User: An aspartate in a loop, flanked by helices bearing hydrophobic and acidic side chains, marks a site on the archaeal large ribosomal subunit protein uL23. What makes a nanobody better against it?

Target: MEVDRAWEVIENPHMTEQAMDMIDQENKLVLMVDLEADKNQVQDAIETLFDVTVEKVNTNITSSAKKKAFVRLSPSDDAMDLATELGMM

Starting nanobody: EVQLVESGGGLVQPGGSLRLSCAASGFPFDRRYMSWVRQAPGKGLEWIGRIAIAGFLKYNPSLKSLVTISRDNSKNTLYLQMNSLRAEDTATYYCATRKTPGSELEFDYWGQGTTVTVSS

This is the structural model for those sequences.
């Protein structure tokens, strides 16, 4: 993915207690993403910006018309390290 | 023309510290994964670590306590801070770059290297 597009896809971390539990328990980050981005584009953007391997992405649309992405990293990458870099910890 | 020019190498005593720089030109520095690799005399290449486009760091676990990688995109410069240096850290240190996510040693361009000698 082009770097400029990747930055447009990934908007900000979602920092709830449940999201923080997922980092430790599921190797999973919760991010707010571009409403027009699909799961594959979210995966590609994360892999482009952070040089990690994404195992799975799930998305939903919130009542405020924002898209939330649940990004599980492969076991070779630690979501806690990435969360720390993003300022979530 | 892509150029990577390392500097800051030299002779340092055991236990000492050294900061290496890699000046980059000829490509969009902020769109590249930047890495440090070293080669001790008579040895193979040893990956030190990399900094991703968004600043996310990854290090060789055996070197993690000794090194810190950083980048300054406003200066197109990559840095390697090394502390508590030992004789076994004597090597030529290279910066390298790649465009795609990937392997620790699959790079498009390499610098010519800067030599660090750790000796009393």
């Amino acid at each position: 993915m082009e770097v400029d597009r990747a930055w447009e896809v990934i908007e900000n971390p979602h920092m709830t207690e449940q999201a923080m539990d997922m980092i430790d328990q599921e190797n999973k980050l919760v991010l707010m993403v571009d409403l027009e981005a699909d799961k594959n584009q979210v995966q590609d953007a994360i892999e482009t910006l952070f040089d990690v391997t994404v195992e799975k992405v799930n998305t939903n649309i919130t009542s405020s018309a924002k898209k939330k992405a649940f990004v599980r990293l492969s076991p070779s990458d630690d979501a806690m390290d990435l969360a720390t870099e993003l300022g979530m910890m | 023309e892509v150029q990577l020019v390392e500097s800051g190498g030299g002779l340092v005593q055991p236990g000492g510290s050294l900061r290496l720089s890699c000046a980059a030109s000829g490509f969009p520095f902020d769109r590249r994964y930047m890495s440090w690799v070293r080669q001790a005399p008579g040895k193979g290449l040893e990956w030190i670590g990399r900094i991703a486009i968004a600043g996310f760091l990854k290090y060789n676990p055996s070197l993690k306590s000794l090194v810190t990688i950083s980048r300054d995109n406003s200066k197109n410069t990559l840095y390697l801070q090394m502390n508590s240096l030992r004789a076994e850290d004597t090597a030529t240190y290279y910066c390298a770059t790649r465009k795609t996510p990937g392997s620790e040693l699959e790079f498009d361009y390499w610098g010519q290297g800067t030599t660090v000698t750790v000796s009393s």

Expert: The complexes discussed here are models, and every binding outcome is a prediction drawn from them. Numbering runs sequentially along each chain, without an antibody scheme. Initially, the binder's CDR2 lies against target Leu49 and Phe50, and all three CDRs reach that aspartate, Asp51.

User: What does R98S do in CDR3?

Expert: It is predicted to be strongly deleterious. Binder Arg98 forms a salt bridge with target Asp51, which a short, neutral serine cannot replace. The variant has no reliable placement, so the starting design remains the running best.

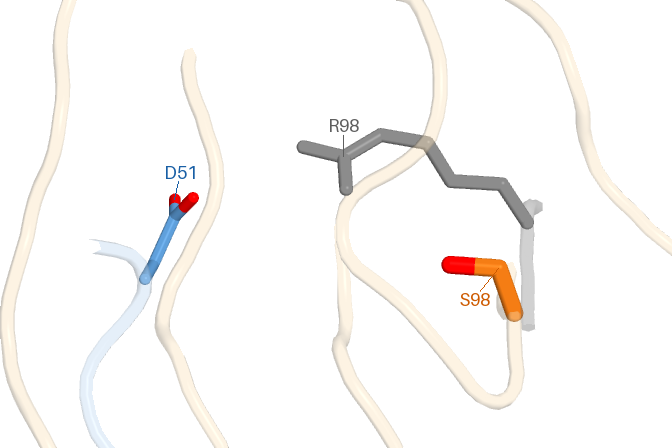
R98S beside target Asp51, with the old side chain gray, the new one orange and the target residue blue. The close-ups each come from a single predicted structure, whose polar contacts are dashed; a bond that most other predictions lack is treated as absent in the text.

User: And F56L, in CDR2?

Expert: This is computed to be favorable and is carried forward. Leucine keeps the phenylalanine's contacts with target Phe50, Asp81 and Leu82, giving up Val52 and Glu85. Elsewhere, binder Pro101 now touches target Asp51, while binder Lys58 loses its salt bridge to target Asp77. A smaller hydrophobic group may fit this acid-bordered patch more comfortably.

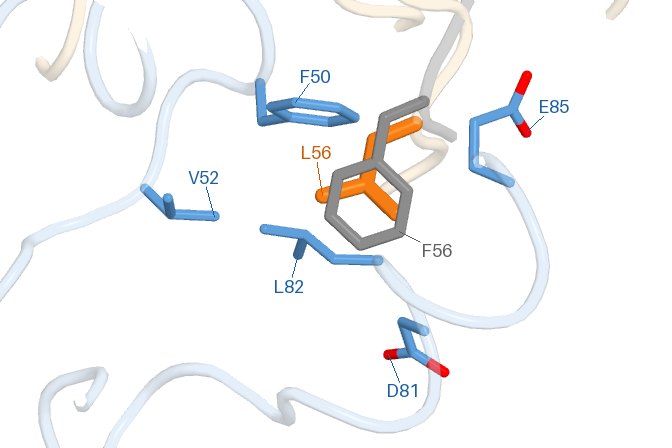
F56L with target Phe50, Val52, Asp81, Leu82 and Glu85.

User: How about I53L in the same loop?

Expert: It is expected to hurt. The backbone hydrogen bond to target Leu49 and the contact with Val3 survive, but packing moves from target Leu49 to Thr48. Isoleucine's branching probably matches the hydrophobic surface better.

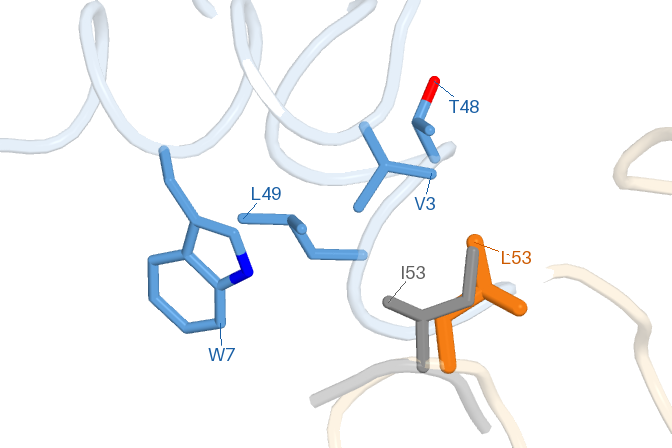
I53L with target Val3, Trp7, Thr48 and Leu49.

User: What about A52I next door?

Expert: That is computed to be highly unfavorable. Binder Ala52 rests against target Phe50, and with isoleucine no dependable complex emerges, suggesting little room for a branched side chain.

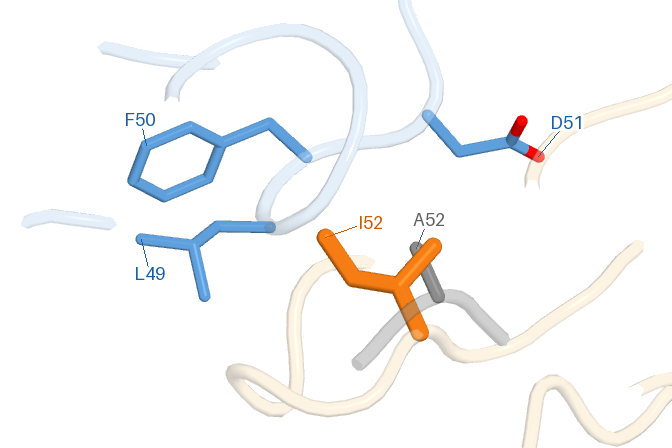
A52I with target Leu49, Phe50 and Asp51.

User: How does R98N fare?

Expert: It is expected to hurt badly. The salt bridge to target Asp51 disappears, and asparagine finds no lasting partner. Binder Arg50 and Gly102 also lose hydrogen bonds to that target loop. Binder Lys58 picks up target Asp51 and Asp77, apparently without compensating.

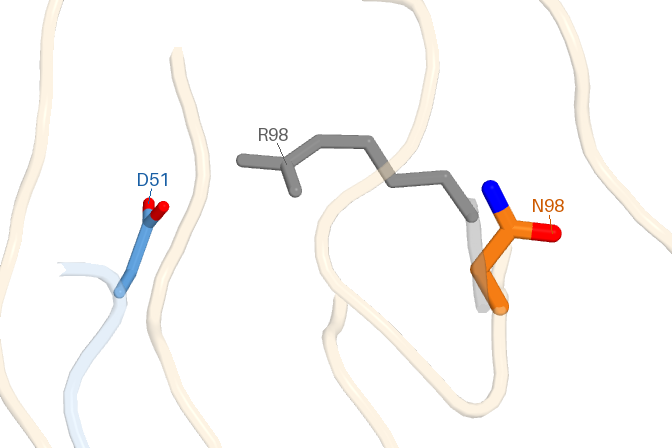
R98N beside target Asp51.

User: What happens with A54Y in CDR2?

Expert: The substitution is predicted to be severely deleterious. Binder Ala54 nestles among target Trp7, Leu49 and Phe50, with a backbone hydrogen bond to Leu49. The tyrosine variant cannot be placed with confidence, plausibly because its ring is too large.

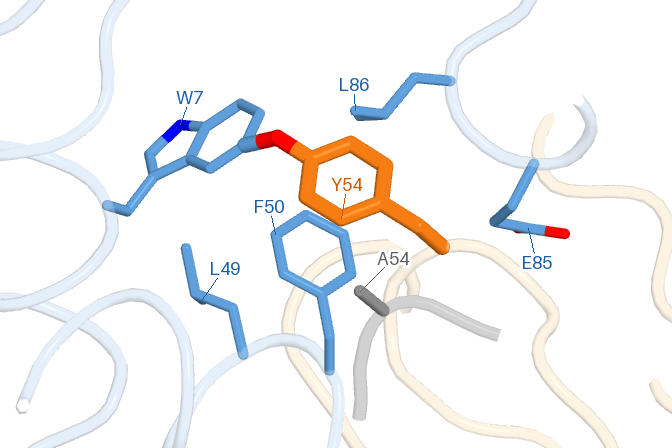
A54Y among target Trp7, Leu49, Phe50, Glu85 and Leu86.

User: And I53D?

Expert: It is computed to be very unfavorable. Aspartate puts a charge where isoleucine covers target Val3 and Leu49, probably a costly mismatch on an already acidic site. How this variant would sit is uncertain.

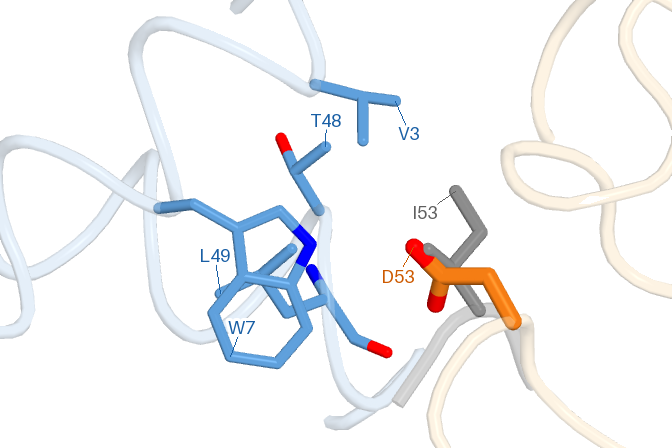
I53D laid onto the earlier design's pose, with target Val3, Trp7, Thr48 and Leu49.

User: What does L56Y do?

Expert: Tyrosine is predicted to be strongly deleterious. It retains leucine's contacts with target Phe50, Asp81 and Leu82 and adds Val52, while binder Lys58 regains its salt bridge. These contacts do not explain the loss, though the bulk and hydroxyl may be awkward to accommodate.

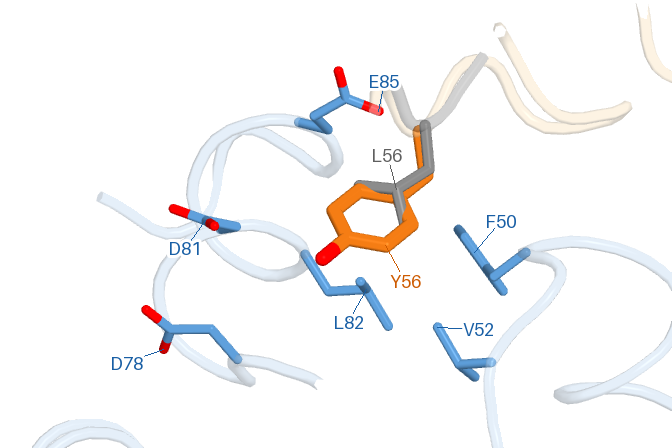
L56Y with target Phe50, Val52, Asp81 and Leu82.

User: How about A54I?

Expert: This is expected to hurt greatly. Isoleucine preserves alanine's contacts and backbone hydrogen bond, and both it and binder Leu56 reach target Glu85. Crowding is a possible cause, and touching more of the target need not mean fitting it better.

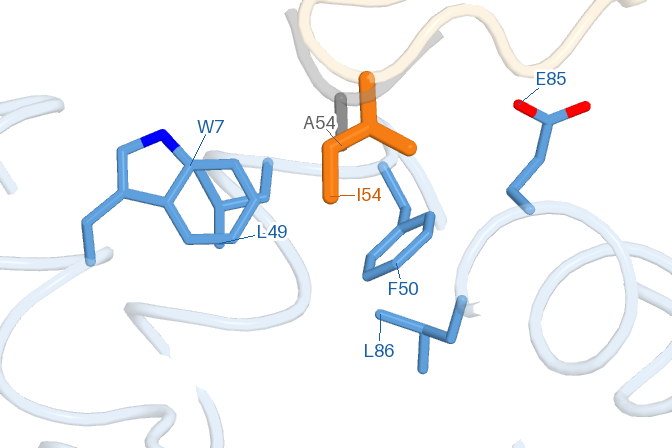
A54I among target Trp7, Leu49, Phe50, Glu85 and Leu86.

User: What about R50Y, at the start of CDR2?

Expert: It is computed to be sharply unfavorable. Binder Arg50 forms a salt bridge with target Asp51 and hydrogen bonds to the backbone of Phe50 and Asp51. Tyrosine lacks the charge and multiple donors, which may be why no trustworthy arrangement appears.

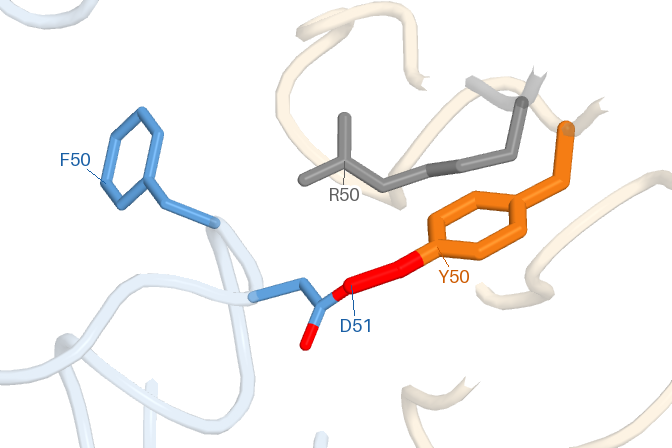
R50Y with target Phe50 and Asp51.

User: And G55L, further along that loop?

Expert: It is predicted to be neutral and is not kept. Glycine and leucine both only graze target Glu85. Binder Pro101 loses its contact with target Asp51 at no evident cost.

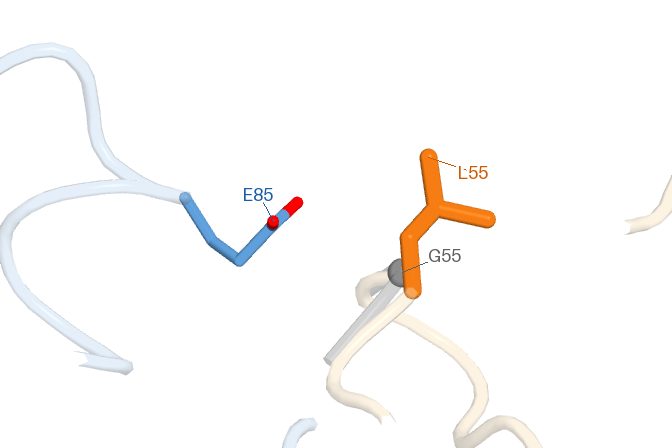
G55L near target Glu85.

User: What comes of L56K?

Expert: Lysine is expected to hurt severely. The model settles on no convincing complex. Despite nearby acids, the surface that leucine covers on target Phe50 and Leu82 seems to need a nonpolar partner.

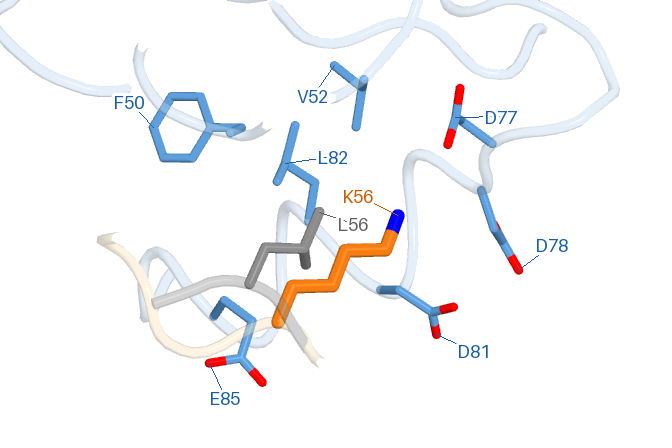
L56K with target Phe50, Asp77, Asp78, Asp81, Leu82 and Glu85.

User: How does A54F compare?

Expert: It is predicted to be highly deleterious. Alanine's fit against target Trp7, Leu49 and Phe50 gives way to an uncertain placement. Together with tyrosine and isoleucine, this points to a size limit.

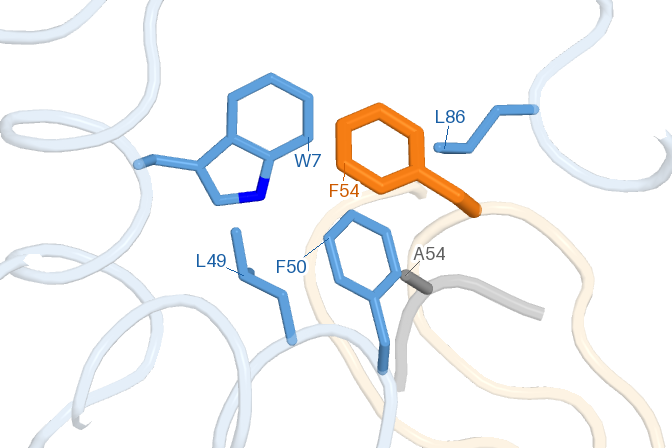
A54F among target Trp7, Leu49, Phe50 and Leu86.

User: And A52L?

Expert: That is computed to be unfavorable. Leucine still meets target Phe50 and adds Glu85, but the nanobody shifts. Binder Arg31 trades target Val3 and its Asp4 salt bridge for Trp7, and binder Tyr33 loses its hydrogen bond to target Thr48. The added bulk seems to displace CDR1.

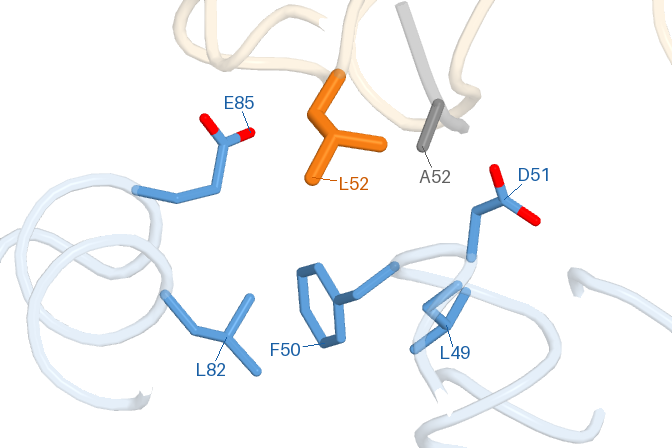
A52L with target Leu49, Phe50, Asp51, Leu82 and Glu85.

User: What does R98K do?

Expert: It is predicted to be deleterious, though less so than serine or asparagine. Lysine keeps the charge but makes no stable bridge to target Asp51, so arginine's reach and forked tip probably matter too.

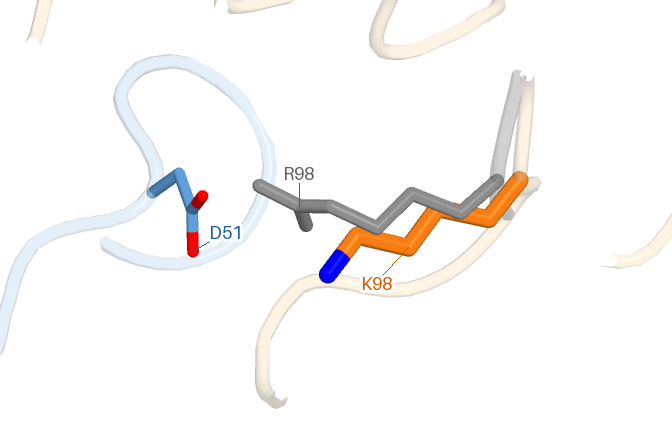
R98K beside target Asp51.

User: How about G102E in CDR3?

Expert: Glutamate is expected to hurt. The backbone hydrogen bond from binder Gly102 to target Asp51 dwindles to a glancing contact, and binder Pro101 loses that aspartate as well. Charge repulsion or reduced backbone freedom could be responsible.

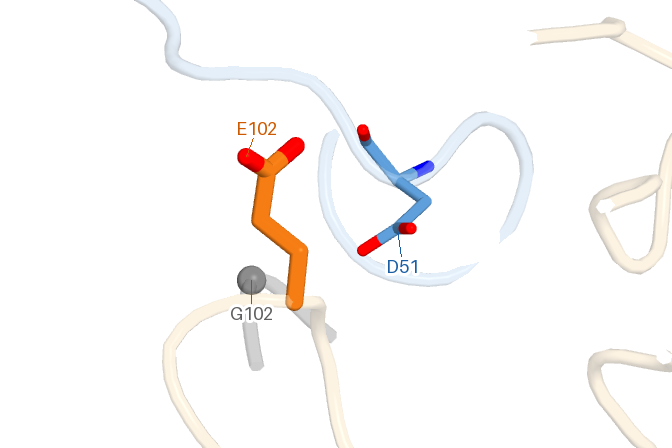
G102E beside target Asp51.

User: And F107L, also in CDR3?

Expert: It is predicted to be beneficial, and this variant becomes the running best. Neither side chain consistently touches the target, so contacts do not explain the gain. An effect on the shape of CDR3 is one possibility.

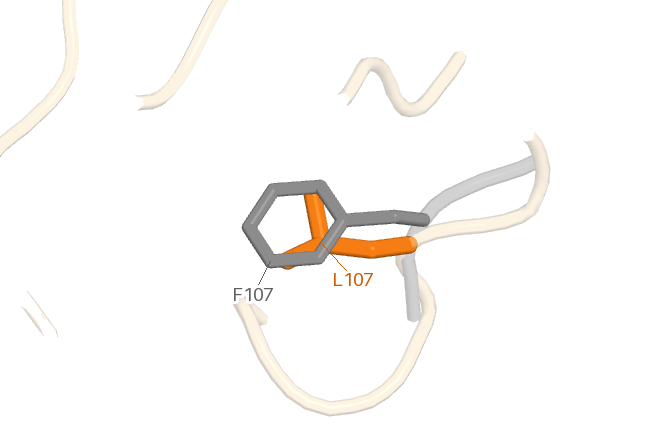
F107L, with no target residue close enough to be drawn.

User: Which design is best overall?

Expert: F56L+F107L is computed to be far more favorable than the start, with moderate confidence in its modeled interface.

Its sequence: EVQLVESGGGLVQPGGSLRLSCAASGFPFDRRYMSWVRQAPGKGLEWIGRIAIAGLLKYNPSLKSLVTISRDNSKNTLYLQMNSLRAEDTATYYCATRKTPGSELELDYWGQGTTVTVSS

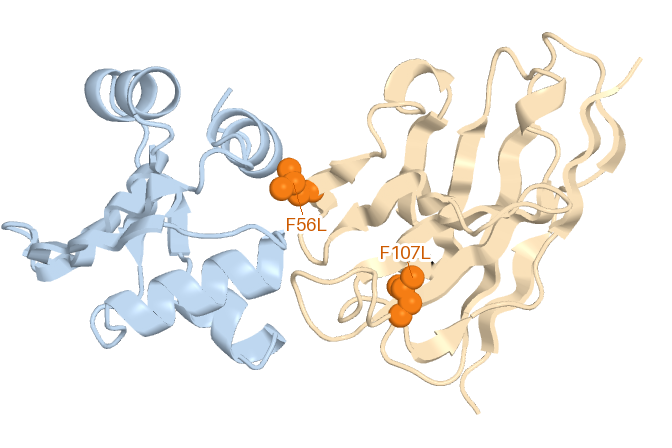
The whole final complex, target pale blue and binder pale orange, with the F56L+F107L side chains as orange spheres.

User: What does this target want from a binder?

Expert: The predictions favor arginines at binder positions 50 and 98, both paired with target Asp51, and glycine at 102 for a backbone hydrogen bond to the same residue. In CDR1, Arg31 pairs with target Asp4 and Tyr33 bonds to the backbone of target Thr48, though no variant tests either.

Against the target's hydrophobic surface, they favor a compact CDR2: alanine at 52 and 54, isoleucine at 53 and leucine at 56, with the backbone of 53 and 54 bonded to target Leu49. Binder position 55 tolerates leucine, and leucine is preferred to phenylalanine at 107, outside the interface.

They disfavor replacing either arginine at target Asp51, adding bulk at binder 52 or 54, putting aromatic rings or lysine at 56, and introducing acids at 53 or 102.